# Designing a minibinder against UPF0311 protein GCU56_00640

The target was the bacterial UPF0311 protein GCU56_00640.

Target sequence: MGRRCPARPGAGCELPGRELSGGRAGSLGPAGAPGGPVTVAPPPLTHVLHLEVTVDPPIEIGPTPAGQRRVIPITGGTVSGLLTGRVLPGGADFQVVRTETETVAEARYVLESDEGETVYVENLGLRTGSAEDIARLRQDLPVDPARIYFRSTPRFETTAPRLAALTSHVFVGSGVRHPAGVVFDFFQVG

Starting binder sequence: MSEADRERIERFVAGLRPYLTDEQYQEALRLIEEHRDDSFGEAWGAVKRYLKEQVPEEVSKLFLA

The predicted pose of the binder on its target:
């Protein structure tokens, strides 16, 4: 315990933040203890994985009560960061285009490290943008990624001891879609 | 790859036309043709690698990441 805790009754340790750095957008900003600050500081994000996932063209099921169903086969790719290796073929992204501005993605696949360790991935994402920009993506036209919201909450399963953090933490992802693939960056929350 | 797959890559390359010289554009088209009997992902991979080397870094980060 290297913290300077005030002597508060009943508190084993006072939160370190009297005050967060000013100037950051968002919900940060307690000023000491009183007056409505958040109880817990926003968790930091730490980059852990970069993925370049290759895919085949979508298999279009078409309009259903759930929206326009499509399935995008995953054919391979690369991963780097906490592990280095490849995306195994055989997975897929199970998408529903719910509206002209909104697509839900559910990708499932396996990563394999150069050492042969395996990680099962379930990457649940939401992609939103203007109808025009979404239509451009579906036509494989370039779209500025800043105009597209594409974020996800990946989950992982693995028995590899050196990758145990993947099973014990929460993650978010940021993605960019291209004609033959998707680039994702995954971040550990906290 | 299928003719529809080829057209998808061609449309993307055409969308980057303002950032390419005539020679770079024609080379991208040649790479698509060279990979006509390969998978869609292999053809796109080859084109993507070439284009990343040709366009300004900011364009690459926006469209080819």
């Amino acid at each position: 315990m290297g913290r300077r805790c005030p002597a508060r009754p009943g508190a084993g340790c006072e939160l370190p933040g009297r005050e967060l750095s000013g100037g950051r957008a968002g919900s940060l900003g307690p000023a000491g203890a009183p007056g409505g600050p958040v109880t817990v500081a926003p968790p930091p994000l730490t980059h852990v994985l970069h993925l370049e996932v290759t895919v085949d063209p979508p298999i279009e099921i078409g309009p259903t009560p759930a929206g326009q169903r499509r399935v995008i086969p995953i054919t391979g790719g690369t991963v780097s960061g906490l592990l280095t290796g490849r995306v195994l073929p055989g997975g897929a992204d199970f998408q529903v285009v719910r509206t002209e501005t909104e697509t839900v993605a559910e990708a499932r696949y396996v990563l394999e490290s150069d050492e042969g360790e395996t990680v099962y991935v379930e990457n649940l994402g939401l992609r939103t943008g203007s109808a025009e920009d979404i239509a451009r993506l579906r036509q494989d036209l370039p779209v500025d990624p800043a105009r597209i919201y594409f974020r996800s909450t990946p989950r992982f399963e693995t028995t590899a001891p050196r990758l145990a953090a993947l099973t014990s933490h929460v993650f978010v992802g940021s993605g960019v879609r291209h004609p033959a693939g998707v680039v994702f960056d995954f971040f550990q929350v906290g | 790859m299928s003719e529809a797959d080829r057209e998808r890559i061609e449309r993307f390359v055409a969308g980057l036309r303002p950032y390419l010289t005539d020679e770079q554009y024609q080379e991208a088209l040649r790479l698509i043709e060279e990979h006509r009997d390969d998978s869609f992902g292999e053809a796109w991979g080859a084109v993507k690698r070439y284009l990343k080397e040709q366009v300004p870094e900011e364009v690459s980060k926006l469209f080819l990441a």

All structures and binding effects described here were computed, and only experiments could confirm them.

## Binder helices 1, 3 and 4

The first variant, G15F+G41W, had weaker predicted binding than the starting design. It replaced glycines in helices 1 and 3 with bulky aromatic residues. Neither design could be placed reliably on the target, so contacts could not explain the loss.

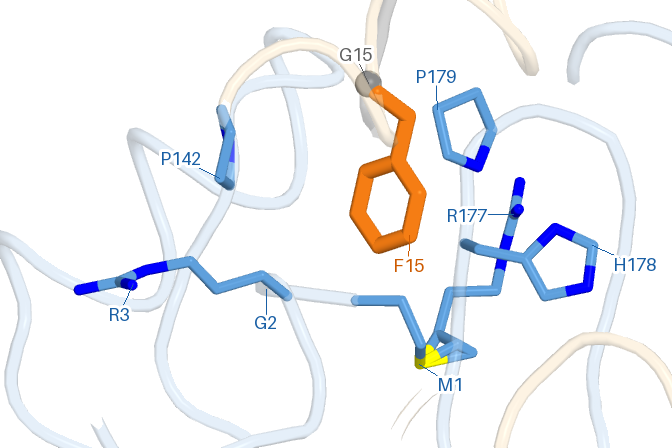
G15F with target residues including P142, R177, H178 and P179, the old binder laid onto the new pose, with the old side chain gray, the new one orange and target residues blue. These views use one predicted model apiece and draw its polar contacts as dashes; some don't hold up in repeat predictions, and the text doesn't count them.

L62W, in helix 4, left predicted binding about the same. The binder's placement was as uncertain with tryptophan as with leucine, and the starting design remained the running best.

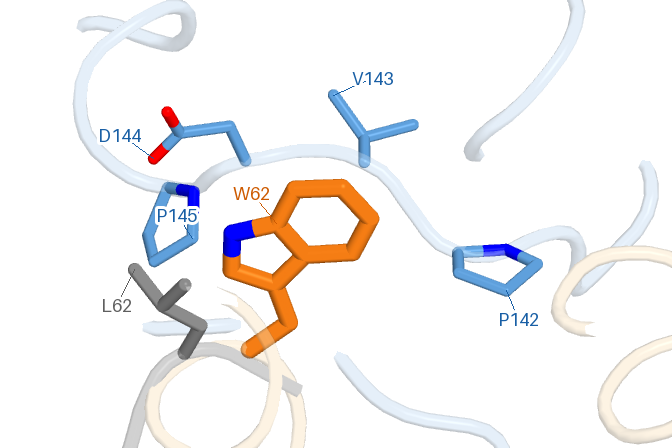
L62W with target residues P142, V143, D144 and P145.

The calculation disfavored R8E+G15L. These helix 1 substitutions reversed a charge and added bulk at position 15, but without a dependable model of the complex, neither could be singled out as the cause.

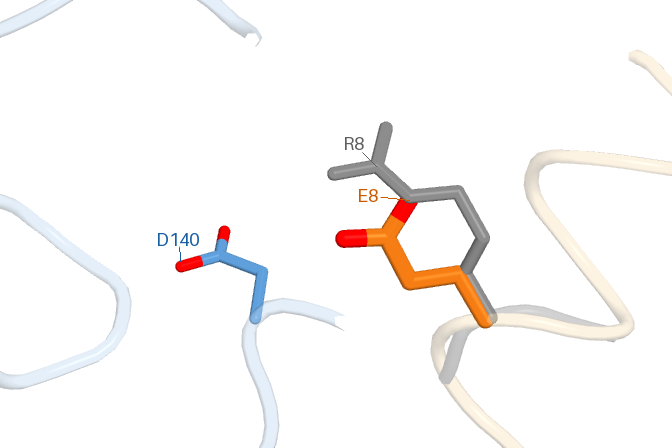
R8E with target D140, the old binder laid onto the new pose.

With K48Q, in helix 3, predicted binding was essentially unchanged. The neutral glutamine found no lasting partner on the target, and the substitution was not kept.

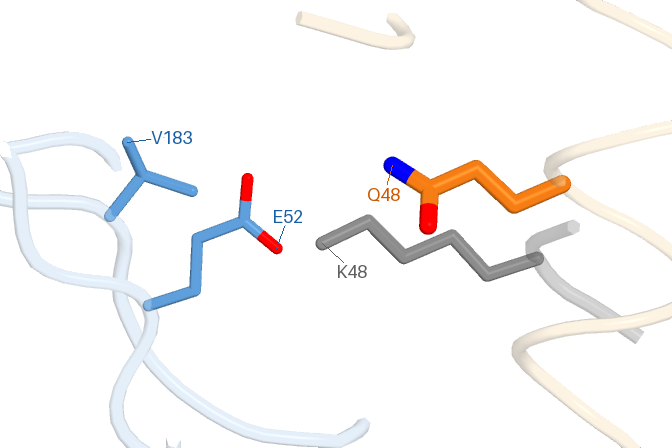
K48Q with target residues E52 and V183.

L62K strengthened predicted binding and became the running best. Whereas the leucine design had no well-defined placement, the new lysine in helix 4 lay against target D144 and formed a salt bridge with it. Since tryptophan had made no difference here, the gain probably came from complementary charge rather than size.

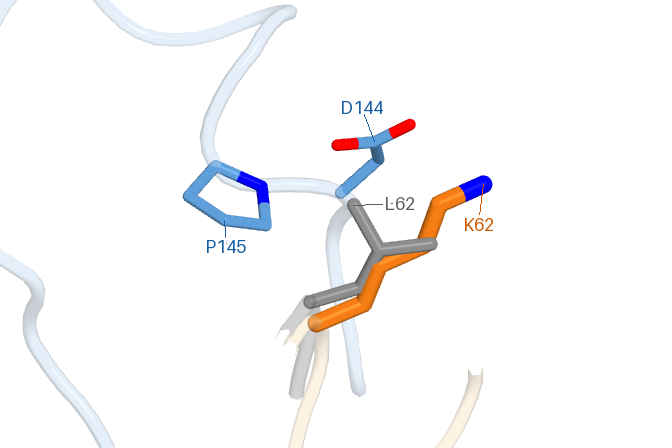
L62K with target residues D144 and P145.

## Positions facing the target's loops and strands

F40A, in helix 3, was favored by the calculation and joined L62K in the running best. The phenylalanine had rested against target P57, P179 and A180, while alanine only grazed A180.

Elsewhere, binder D5 left target P57 and came near the like-charged D56, binder F12 lost its packing against target D140, and binder K62 lost its salt bridge. These changes did not explain the gain, although removing the large ring may have let the binder settle differently.

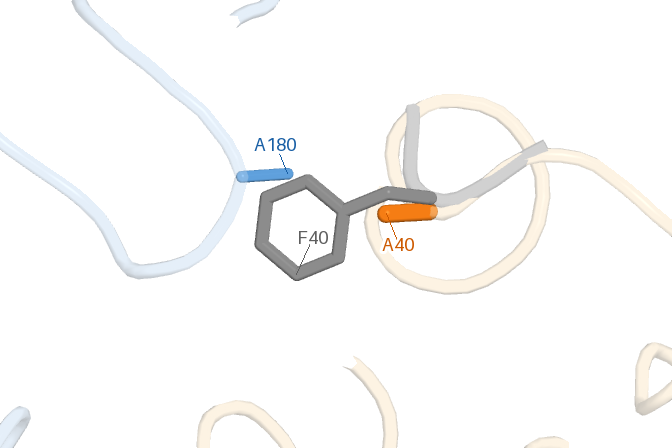
F40A with target A180, the old binder laid onto the new pose.

Predicted binding was far weaker with G15V, which was discarded. The helix 1 glycine had lightly touched target L141 and P142, and with valine the binder no longer had a reliable placement. There was probably little room for a side chain here, an inference consistent with the earlier variants containing G15F and G15L.

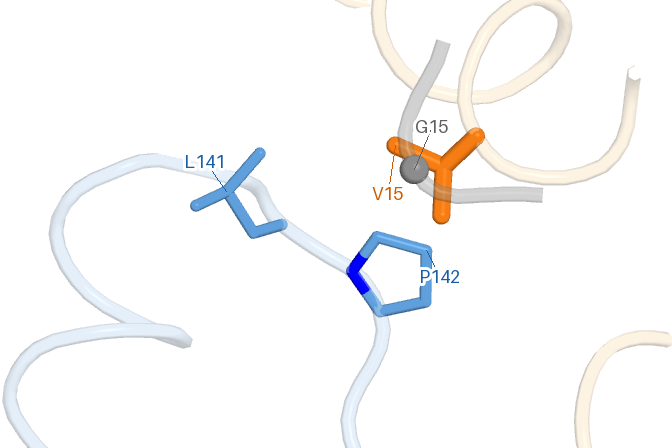
G15V with target residues L141 and P142.

I9V+K48R made no appreciable difference to predicted binding. In helix 1, valine brushed target P179 just as isoleucine had. In helix 3, arginine turned lysine's marginal contact with target E52 into a salt bridge and leaned against target H178. Binder K62 regained its salt bridge to target D144, but binder W44 lost its packing against target A180. The added charge pairs brought no net benefit, and neither substitution was kept.

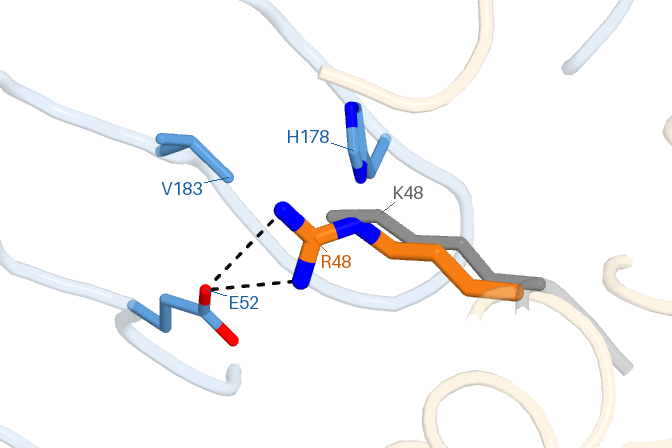
K48R with target residues E52, H178 and V183.

The calculation favored A4E+A65Q, and both substitutions entered the running best. Neither alanine had made consistent contact with the target. The glutamate in helix 1 now lay against target P57, while the glutamine in the terminal loop skimmed target P145, V176 and V183. Longer side chains plausibly extended the interface, though their contributions could not be separated.

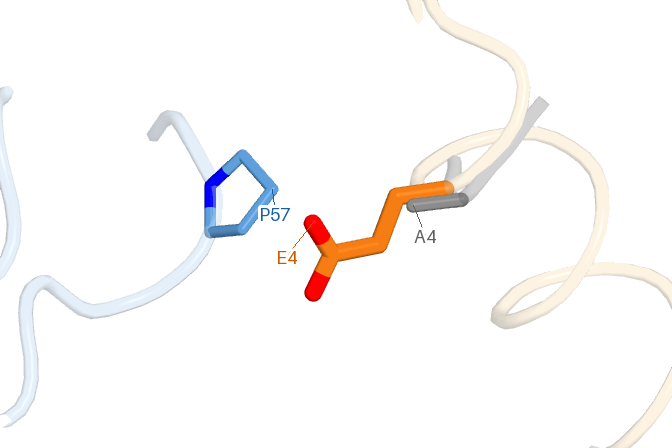
A4E with target P57.

## The binder's aromatic contacts

F63Y, in helix 4, was neither favored nor disfavored by the calculation. Both rings sat against target P142 and V143, suggesting that this nonpolar patch gained nothing from an added hydroxyl group. The running best retained phenylalanine.

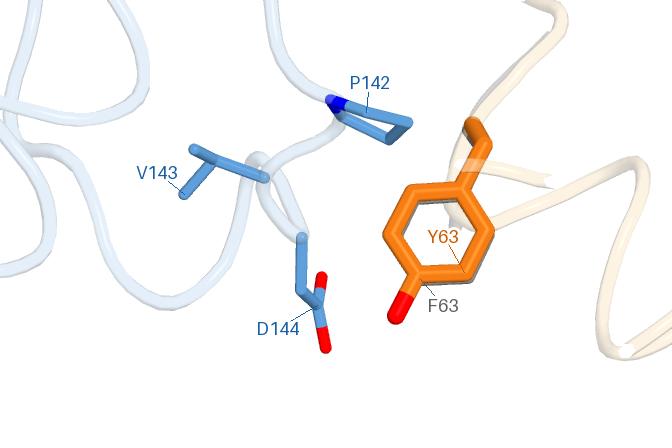
F63Y with target residues P142, V143 and D144.

After W44Y, in helix 3, predicted binding stayed about level. Tyrosine preserved tryptophan's packing against target H178, P179 and A180 but lacked its hydrogen bond to H178, and binder F12 lost its packing against target L141. Aromatic coverage therefore seemed more important than that hydrogen bond. Tryptophan was retained.

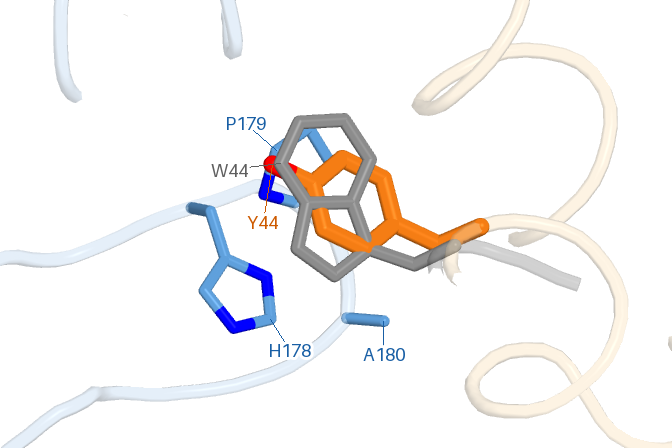
W44Y with target residues H178, P179 and A180.

## Positions facing the target's aspartates

D5M+R8K gave stronger predicted binding and became the running best. In helix 1, aspartate had touched target P57 while sitting close to the negative charge of target D56. Methionine removed that likely repulsion and fitted against target D56, P57 and A180.

At binder position 8, arginine had contacted target P57, D140 and P179, with a hydrogen bond to the P179 backbone. Lysine kept only the D140 contact among these and added a salt bridge there, while remaining near the positive target R177. Either substitution, or both, could have produced the gain.

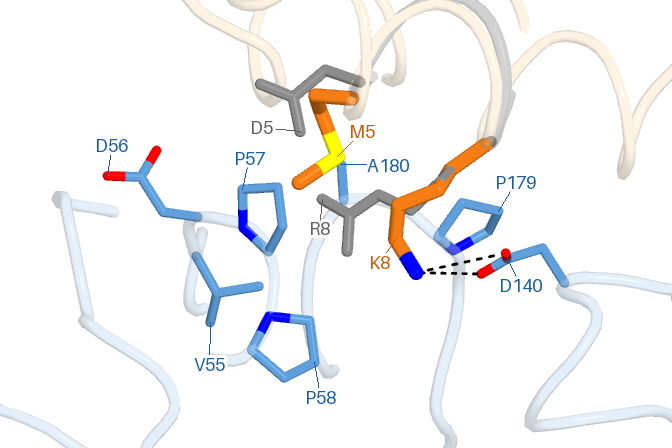
D5M+R8K with target residues including D56, P57, D140, P179 and A180.

K8R+K48A left predicted binding much as it was and was not carried forward. Arginine maintained the salt bridge to target D140 and recovered the packing and backbone hydrogen bond at target P179. Alanine gave up a faint contact between helix 3 and target E52. Unless opposing effects cancelled, either positive residue suited position 8, and position 48 mattered little.

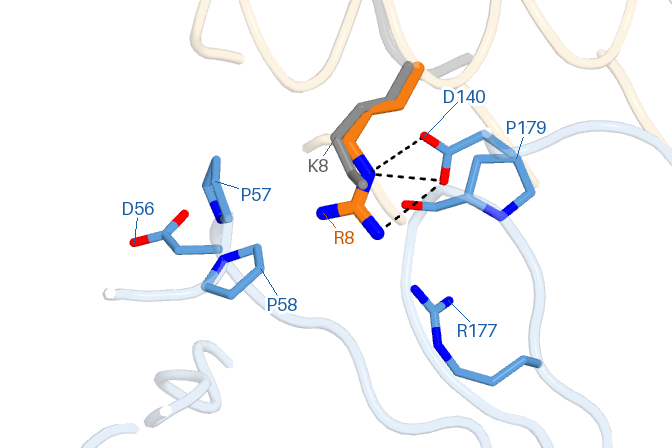
K8R with target residues including D140, R177 and P179.

The calculation strongly disfavored M5K+K8R, so the running best stood. Lysine at position 5 still contacted target D56 and P57, even forming a salt bridge with D56, but lost methionine's contact with target A180. Arginine kept the salt bridge to target D140 and touched target P57, this time without the hydrogen bond to P179. Because K8R had been tolerated in the preceding variant, losing the nonpolar methionine was the likelier cause, although M5K was not tested alone.

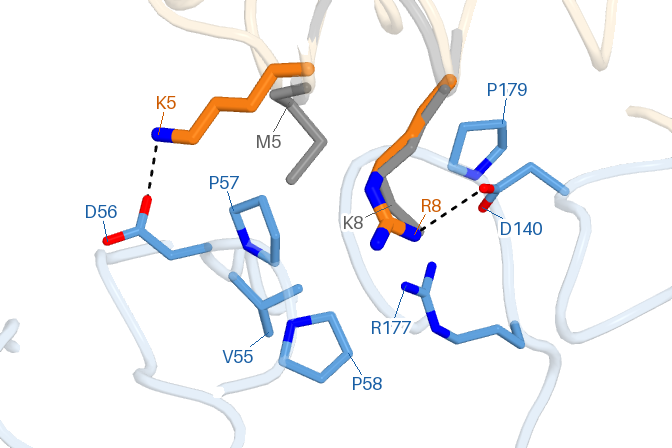
M5K+K8R with target residues including D56, P57, D140 and P179.

For M5E+K62L, predicted binding was much weaker, and neither substitution was kept. Methionine had covered target D56, P57 and A180, and lysine had rested against target D144, but the variant could not be positioned with confidence. Placing a negative charge near D56 and removing a positive one near D144 could both have contributed.

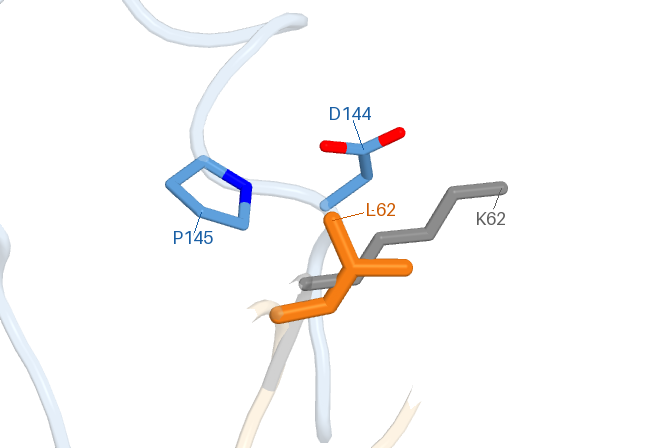
K62L with target residues D144 and P145.

## The complete interface

The overall best design carried A4E+D5M+R8K+F40A+L62K+A65Q. Its predicted binding was far stronger than that of the starting design, and its interface was modelled with confidence.

Final binder sequence: MSEEMREKIERFVAGLRPYLTDEQYQEALRLIEEHRDDSAGEAWGAVKRYLKEQVPEEVSKKFLQ

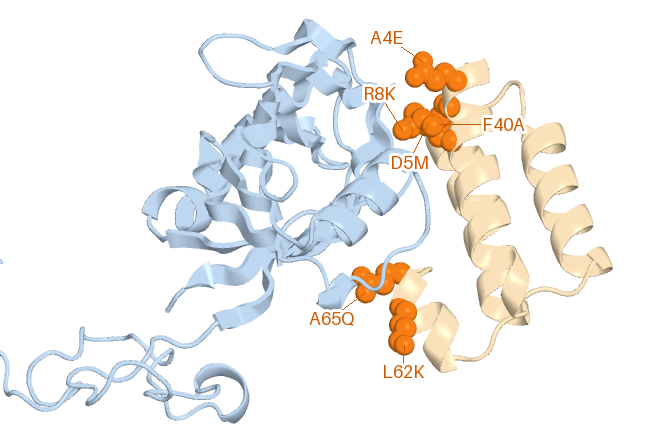
The whole final complex, with the target pale blue, the binder pale orange and side chains that differ from the start as orange spheres.

The predictions favored nonpolar side chains against the target's proline-containing loops. Binder M5 covered the patch around target P57 and A180, with binder E4 also against P57. Aromatic residues suited binder position 44, facing target H178 to A180, and position 63, facing target P142 and V143, with tyrosine tolerated at each. Binder F12 and L16, never varied, also met target P142, and F12 formed a backbone hydrogen bond with target D140.

Around these contacts, the favored design placed positive residues near target aspartates: lysine at position 8 for D140, where arginine also appeared acceptable, and lysine at position 62 for D144. Binder R11, also never varied, paired with target D140 and hydrogen-bonded to the backbone of target Q139.

The calculation preferred small residues at two binder positions, glycine at 15 and alanine rather than phenylalanine at 40, and was largely indifferent to position 48. It argued against adding bulk at position 15 and, less directly, against either charge at position 5, even one able to form a salt bridge.